Engineer: This site poses a mixed chemical problem: a binder has to cover greasy side chains while also satisfying the backbone hydrogen-bonding groups of a strand and nearby loops. The target is hydroxymyristoyl-ACP dehydratase from Comamonadaceae.

Target sequence: MNSLEFDFQVAMDHPSLPGHFPGRPVVPGVLLLDHVLQAISRFTGQDVGGLRQVKFMSALLPGEHAHASCEVDGLRASFRVLTRRQGADVVVAEGAASLIARVGA

Starting minibinder, 66 residues: SILKELIDGLSPKQKEKLKKLYYGPELNPESKEDITVSEKDYKPISKAMKEMIKTNGEESDRLLNQ

Backbone model:
Amino acid sequence: MNSLEFDFQVAMDHPSLPGHFPGRPVVPGVLLLDHVLQAISRFTGQDVGGLRQVKFMSALLPGEHAHASCEVDGLRASFRVLTRRQGADVVVAEGAASLIARVGA
Amino acid sequence: SILKELIDGLSPKQKEKLKKLYYGPELNPESKEDITVSEKDYKPISKAMKEMIKTNGEESDRLLNQ
């Protein structure tokens, strides 16, 4: 089994944040997923072709430090994203990505 | 716009999933709803997701709720 761990952080001035939401900026789920799926694709050398059982458990705020843990098993990569609040880990999101299998032409 | 064209090309079910992926971090953390995007739906949804990352959040919200 192959595993991958990495950290990421969304800056307060990220272009997707204005209007999401006025007075209370929150990292959009698509932006959180972009970080995770890009990392999985780079690590495996394979493209993501689907999502499975993605749950958003808590909002991620700009400036918060996010930690992603991914486990690759064949054509499936599971992931979990944590952030640290008040000395404890909080689950932000979890789920899996389906990878594209290409059998020769 | 590019994002408008991508969203307009989605079926109602694909658009609903895109909305959940976009707004999901704000949802009730006690919710048990999960989001699955099959291979047939992934390509058009993923194109919209990638464009939303480059798009002002006010515009994304407007287009998703048009």

How do the two meet?

Analyst: Every structure and outcome here reflects a computed view of the interface, not a laboratory measurement. The binder's Ile35 to Val37 strand pairs with the target's backbone from Leu51 to Val54. Binder Leu21 and Tyr22 make backbone hydrogen bonds around target Gly29 and Val30, and Tyr22 also bonds to target His20. In the binder's third helix, Tyr42 lies across target Val48 to Leu51, while Met49, Met52 and Ile53 gather around target Val30. The start of its fourth helix bonds to the backbone of target Pro18.

Engineer: Call the best design so far the reference. Relative to it, is the binder variant Pro25→Asn + Pro29→Ser tighter or looser?

Analyst: Much looser, as modelled. Loop residue Pro25 rests against target Phe56 and Ala59, which asparagine only grazes. The pose shifts, and hydrogen bonds from binder Tyr22 to target His20 and from binder Gly57 to target Pro18 disappear. A polar amide may suit this nonpolar patch poorly, though the pair cannot separate the two replacements.

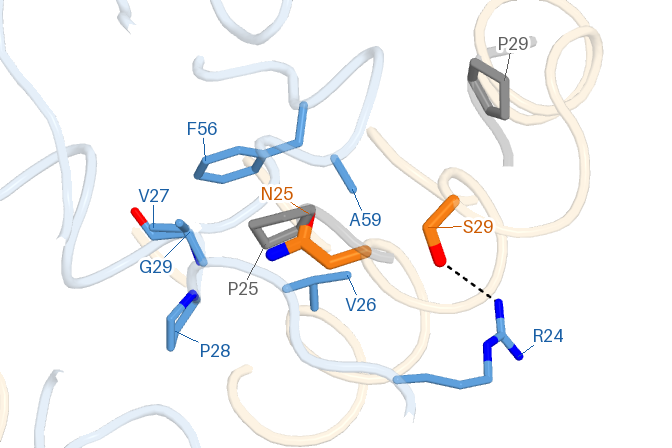
Pro25→Asn + Pro29→Ser, with old side chains gray, new ones orange and target residues blue, including Pro28, Phe56 and Ala59. Only one of the repeated predictions is pictured each time, with dashes for its possible hydrogen bonds; some don't hold up in repeat predictions, and the text doesn't count them.

Engineer: In what direction, if any, does Pro29→Ser alone move binding?

Analyst: Predicted binding stays put. Proline at this loop position merely brushes target Met57, and serine brushes target Met57 and Ser58. That points to Asn25, alone or in combination, as the source of the previous loss.

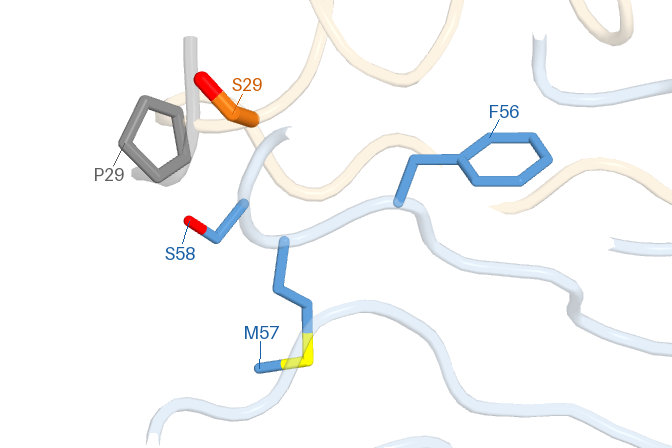
Pro29→Ser beside target Phe56, Met57 and Ser58.

Engineer: Would Pro29→Tyr compromise the binder's hold?

Analyst: Unlikely; the modelled hold stays about the same. The faint contact with target Met57 goes, and the large ring finds no lasting partner, so it apparently has little to add or disturb.

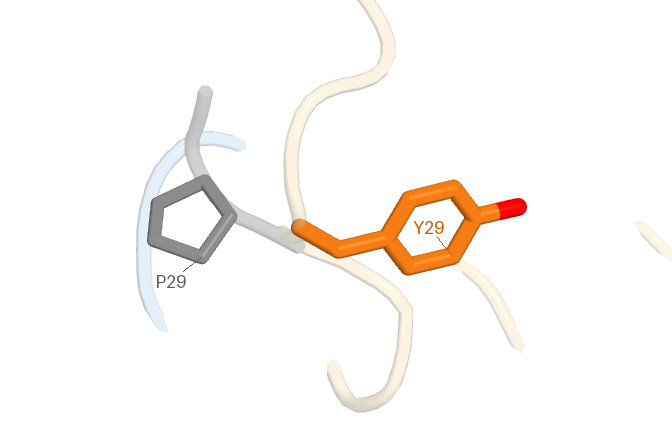
Pro29→Tyr, with the old binder laid onto the new pose and no target residue near enough to draw.

Engineer: How does Tyr42→Phe look for binding?

Analyst: Unremarkable, with predicted binding essentially unchanged. Both rings cover target Val48, Gly49, Gly50 and Leu51, and phenylalanine also reaches target Leu37. The hydroxyl seems dispensable in this background. The starting design remains the reference.

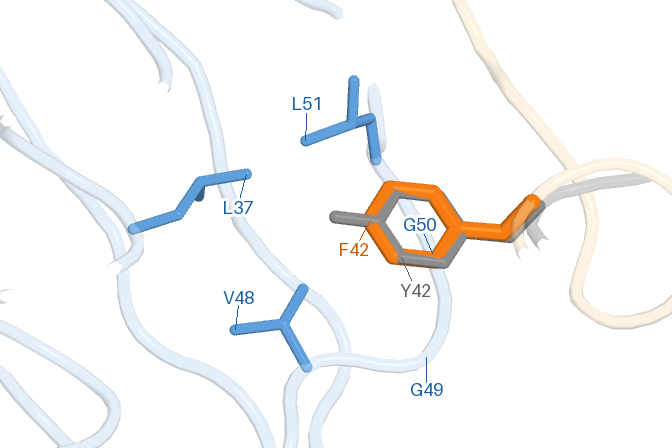
Tyr42→Phe against target Leu37 and Val48 to Leu51.

Engineer: Is Thr55→Val predicted to improve on the reference?

Analyst: Yes, it is a predicted improvement. This residue sits in the loop after the third helix and lightly touches target Pro15 and Ser16 both before and after. Valine keeps threonine's branched shape but trades its hydroxyl for a methyl, which might suit the neighboring proline or settle the loop. The contacts themselves do not explain the gain. Val55 is carried forward in the new reference.

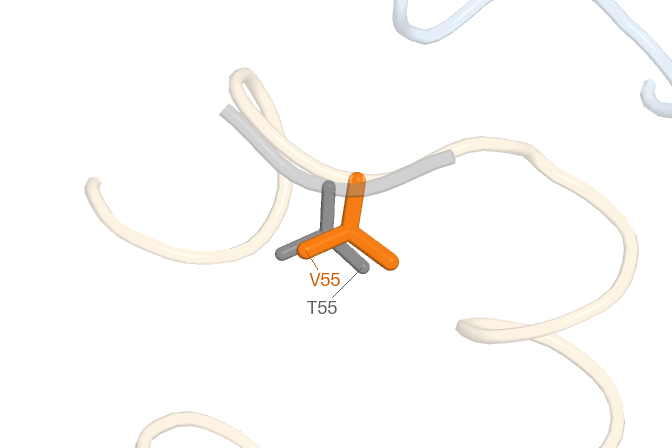
Thr55→Val, with no target residue close enough to draw.

Engineer: Assume Lys32→Gly + Tyr42→Phe is introduced. Is binding predicted to drop?

Analyst: Yes, it is predicted to drop. Loop position 32 only skims target Lys55 with either residue, and Phe42 again adds target Leu37 to the ring's contacts. Glycine could make the loop floppier, but either replacement might be responsible.

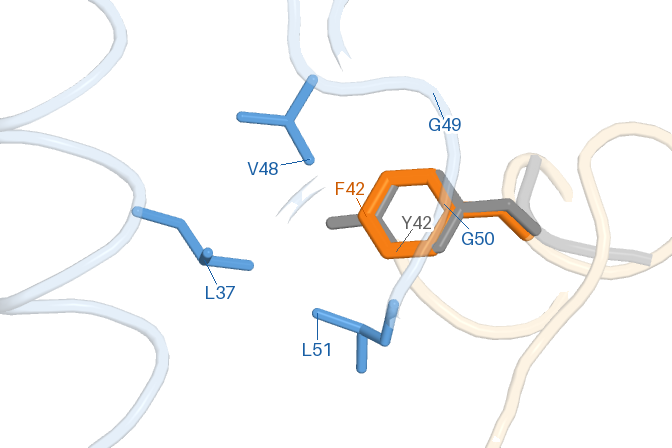
Tyr42→Phe in the paired variant, with target Leu37 and Val48 to Leu51.

Engineer: Is Tyr42→Phe alone tighter or looser than the reference containing Val55?

Analyst: Looser, in the prediction, so Gly32 is not needed to account for the previous loss. The ring makes the same contacts as when this replacement is neutral, and binder Leu21 even gains a backbone hydrogen bond to target Gly29. The contacts leave the drop unexplained, but tolerance in one background evidently need not carry into another.

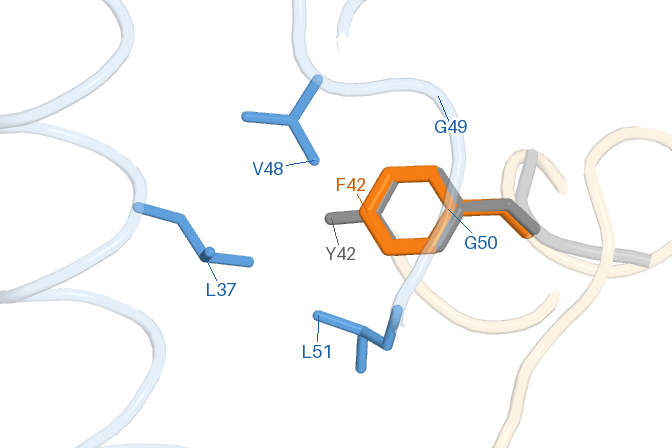
Tyr42→Phe alone, beside target Leu37 and Val48 to Leu51.

Engineer: Which way, if at all, does Glu33→Val move binding?

Analyst: Downward, as computed. The loop glutamate grazes target Lys55; valine also grazes target Val54 and Phe56 without settling against them. Elsewhere, binder Ile53 loses target Val30 and binder Asn56 loses target Pro18. Removing a negative charge near the lysine may contribute, although the reference shows no salt bridge from Glu33.

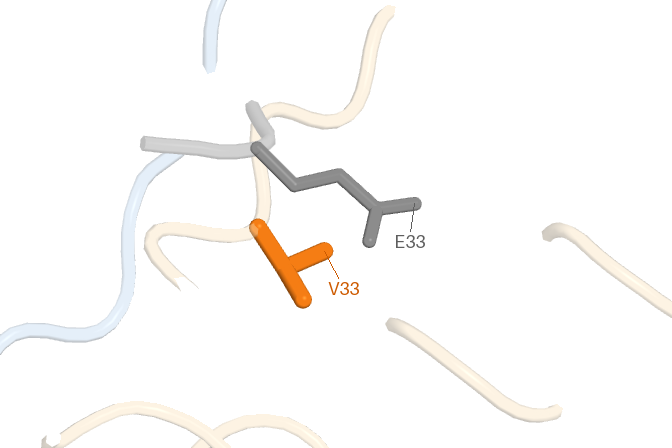
Glu33→Val, with no target residue within drawing range.

Engineer: Is Tyr23→Glu + Asp34→Asn likely to compromise the hold?

Analyst: Yes, the predicted hold weakens greatly. Position 23, in the second helix, still meets target Phe21, and loop position 34 still meets target Gln53 and Lys55. However, a carboxylate now faces the phenylalanine in place of an aromatic ring, and a negative charge beside the lysine is gone. Binder Tyr22 also trades its hydrogen bond with target His20 for one involving backbone. Lost aromatic packing is a plausible cause, but neither replacement is isolated.

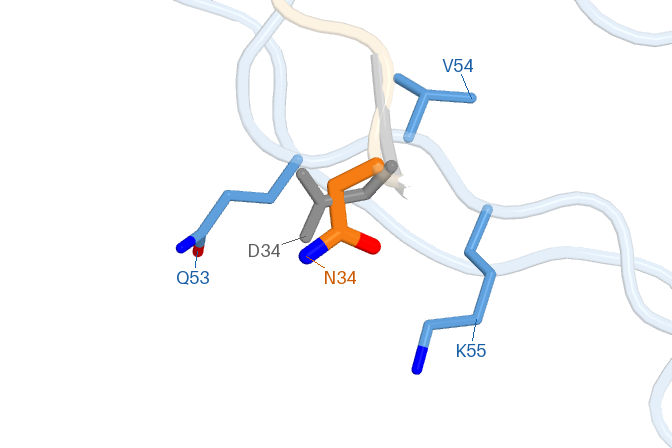
Asp34→Asn beside target Gln53, Val54 and Lys55.

Engineer: What is the outlook for Tyr42→Gln?

Analyst: Poor; modelled binding deteriorates sharply. Glutamine keeps contact with target Val48, Gly49 and Gly50 but loses target Leu51. Glycines leave backbone exposed for a flat ring to lie on, and a flexible polar chain probably covers that surface less well than either aromatic residue.

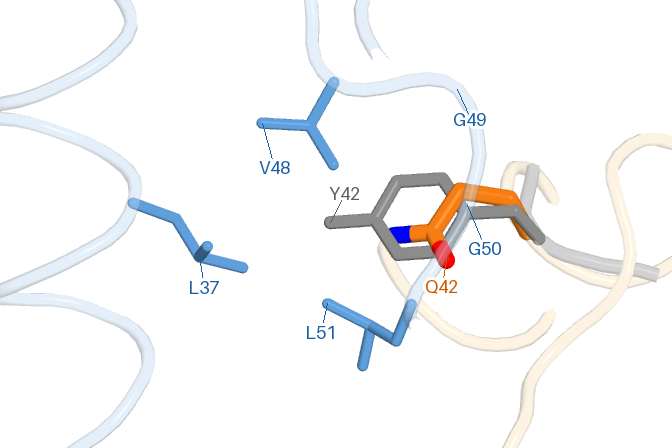
Tyr42→Gln with target Leu37 and Val48 to Leu51.

Engineer: Does Ser31→Asn count as an improvement on the reference?

Analyst: No, the two are predicted to be roughly equal. The loop serine has no consistent target partner, and asparagine only brushes target Phe56, presumably too lightly to matter.

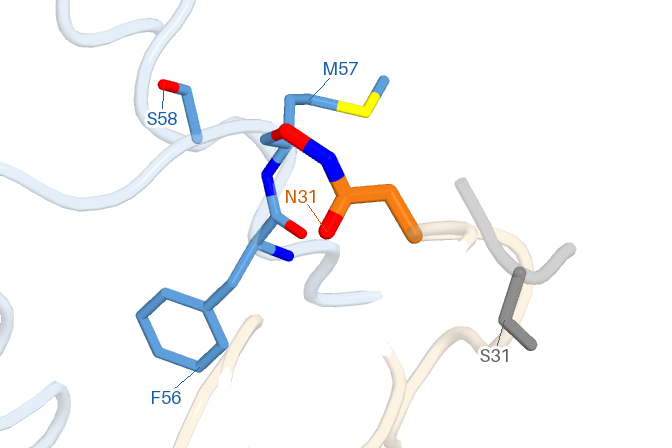
Ser31→Asn near target Phe56, Met57 and Ser58.

Engineer: Suppose Glu58→Ala is introduced. Does predicted binding drop?

Analyst: No, it is predicted to stay level. In the reference, this fourth-helix glutamate sits loosely by target Pro18 and Gly19, whereas alanine makes a backbone hydrogen bond with that proline. Such a bond needs no particular side chain, which may be why the carboxylate is dispensable.

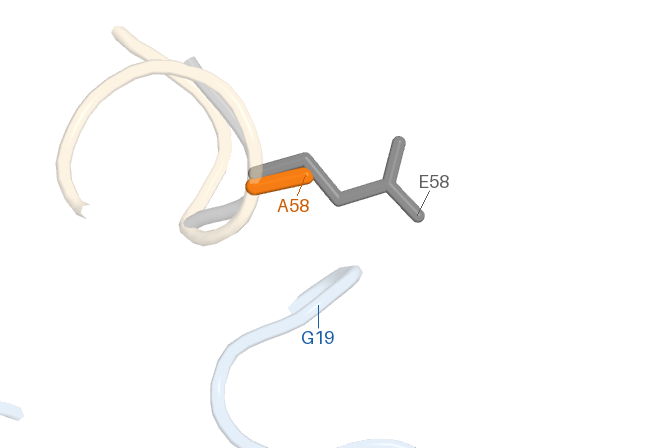
Glu58→Ala beside target Gly19.

Engineer: Is the Ile53→Tyr variant a tighter or a looser binder?

Analyst: Far looser, by prediction. From the third helix, isoleucine nestles against target Val30, Leu31 and Asp34, while tyrosine keeps only the leucine. The long, rigid ring probably cannot fit where a compact branched side chain does, so extra size brings less contact.

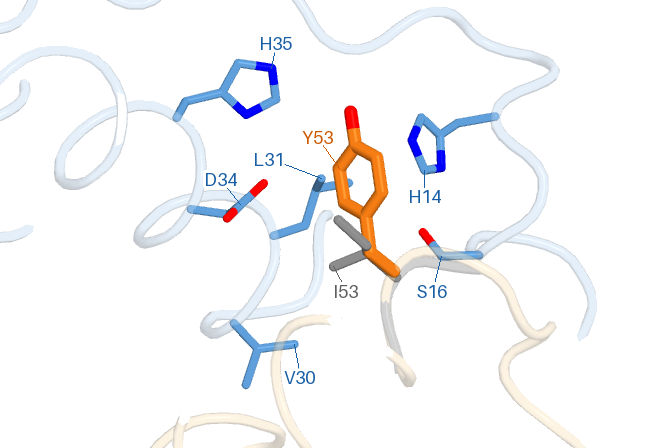
Ile53→Tyr among target His14, Ser16, Val30, Leu31, Asp34 and His35.

Engineer: In what direction, if any, does Ser38→Gln take binding?

Analyst: Downward, in the model. Either residue, just past the binder's strand, makes only glancing contact with target Gly49. Farther away, binder Asn56 leaves target Pro18, and binder Gly57 loses its backbone bond to target Ser16. The effect may be indirect, since the local contacts offer no explanation.

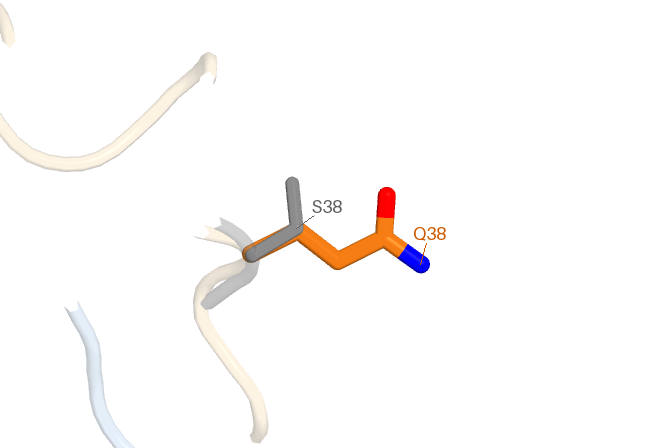
Ser38→Gln, with no target residue near enough to show.

Engineer: Would Ile35→Trp compromise the hold on the target?

Analyst: Yes, it is expected to do so severely. Isoleucine leans on target Phe56 while its backbone bonds to target Gln53 and Val54. Tryptophan keeps the phenylalanine contact and adds packing against the valine, but loses the bond to target Gln53. Its bulk likely disturbs the strand pairing, and the added contact does not compensate.

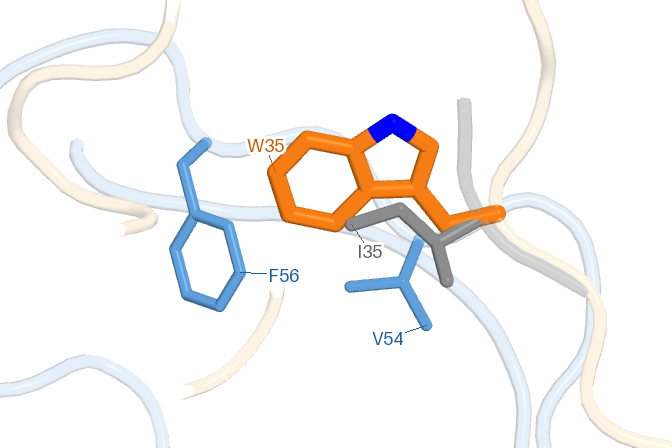
Ile35→Trp against target Val54 and Phe56.

Engineer: How does Pro25→Gly + Tyr42→Phe look?

Analyst: Poor, with weaker predicted binding. Proline lies against target Gly29, Phe56 and Ala59, whereas glycine scarcely reaches the latter two. Phe42 adds target Leu37 as before, while binder Tyr22 and Tyr23 lose contacts with target His20 and Phe21, respectively. Glycine may loosen this region, but Phe42 alone already does worse than this reference, so glycine's share is uncertain.

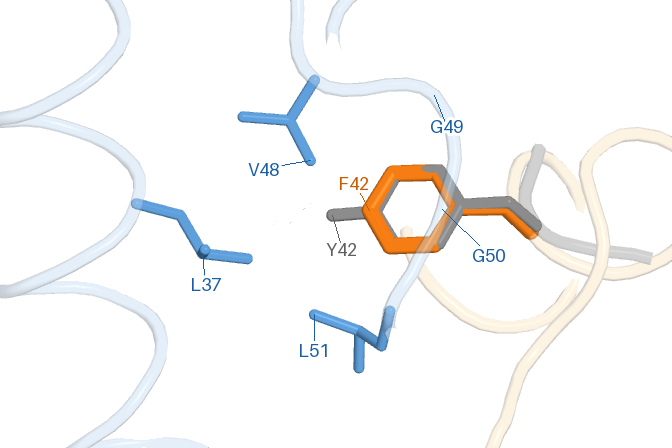
Tyr42→Phe in this paired variant, near target Leu37 and Val48 to Leu51.

Engineer: Is Val37→Ile predicted to be an improvement?

Analyst: No, it is a predicted step backward. Both strand residues touch target Leu51 and bond to its backbone. Elsewhere some contacts form, while binder Asn56 loses target Pro18. The extra carbon might crowd the paired strands, but the contacts show no clear cause.

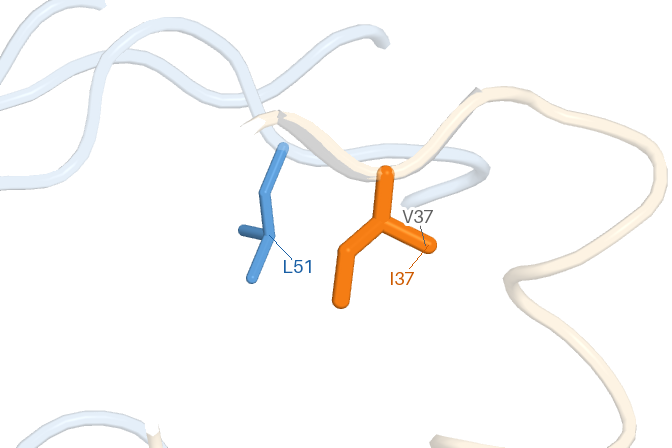
Val37→Ile beside target Leu51.

Engineer: With Pro29→Ile + Met49→Val, is binding expected to fall?

Analyst: Yes, it is expected to fall. Ile29 exchanges proline's faint touch on target Met57 for packing against target Ser58 and Ala59, and binder Asp34 gains a salt bridge to target Lys55. But Val49 keeps only target Val30, losing methionine's reach to target Leu33, and binder Met52 and Ile53 both come away from target Val30. The shorter, less helix-friendly valine is the likelier cause, since single replacements at position 29 are neutral, though it is not isolated.

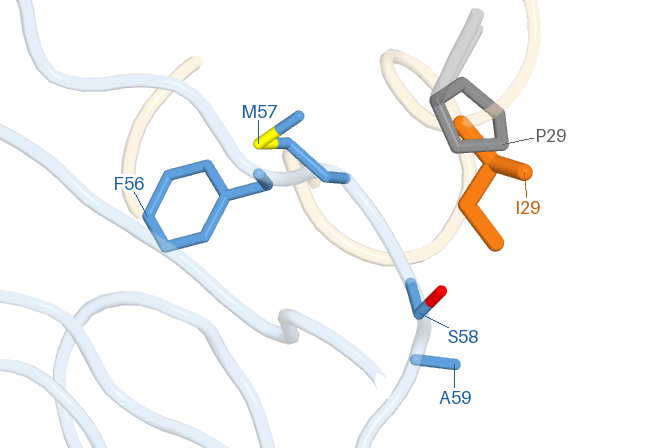
Pro29→Ile with target Phe56, Met57, Ser58 and Ala59.

Engineer: Relative to the reference, is Pro25→Ala + Asp34→Ala tighter or looser?

Analyst: Tighter, as predicted. Ala25 retains target Phe56 and trades target Gly29 and Ala59 for Ser58. Ala34 meets target Gln53 and Lys55 just as aspartate does. Binder Leu21 gains target Phe56 and binder Lys32 gains target Met57, although binder Met52 loses target Val30. Small methyl side chains may let the loop settle closer, but neither replacement can take the credit alone. Both are carried forward.

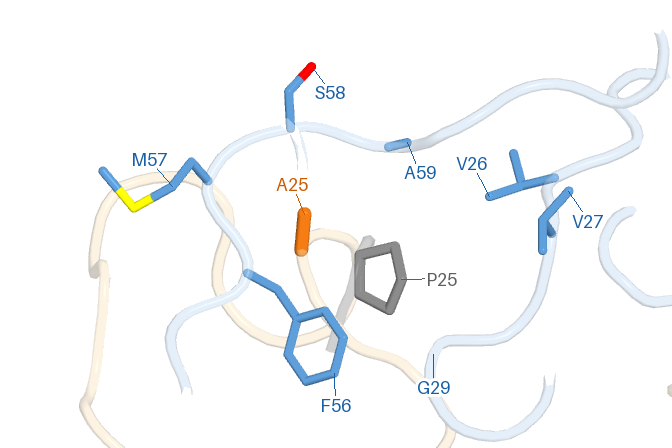
Pro25→Ala among target Val26, Val27, Gly29 and Phe56 to Ala59.

Engineer: Which design is best overall?

Analyst: The one carrying Pro25→Ala + Asp34→Ala + Thr55→Val. It is predicted to bind far better than the starting design, and its interface is modelled with confidence.

Final sequence: SILKELIDGLSPKQKEKLKKLYYGAELNPESKEAITVSEKDYKPISKAMKEMIKVNGEESDRLLNQ

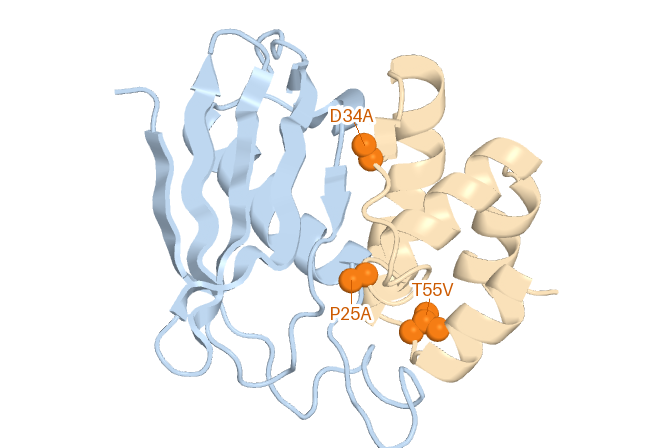
The whole final complex, with the target pale blue, the binder pale orange and side chains that differ from the start as orange spheres.

Engineer: What does this target want from a binder?

Analyst: The predictions favor an undisturbed strand pairing with compact branched side chains: binder Ile35 against target Phe56, and binder Val37 against target Leu51. In the third helix they favor an aromatic ring at 42, preferably tyrosine, over target Val48 to Leu51, and aliphatic residues around target Val30, with isoleucine at 53 and probably methionine's reach at 49.

The best design also keeps Leu21 against target Leu51 and Phe56, the rings of Tyr22 and Tyr23 by target His20 and Phe21, a salt bridge from Glu26 to target Arg24, and backbone bonds from Gly57 and Glu58 to target Pro18. No variant isolates the worth of those contacts.

The predicted gains come from modest nonpolar replacements in binder loops: valine at 55, and alanines at 25 and 34 together. Positions 29, 31 and 58 tolerate the single replacements tried, but light contact does not guarantee freedom, as 33 and 38 show. The predictions argue most strongly against bulky rings at 35 or 53 and glutamine at 42, and, less certainly because they come in pairs, against asparagine at 25 and glutamate at 23.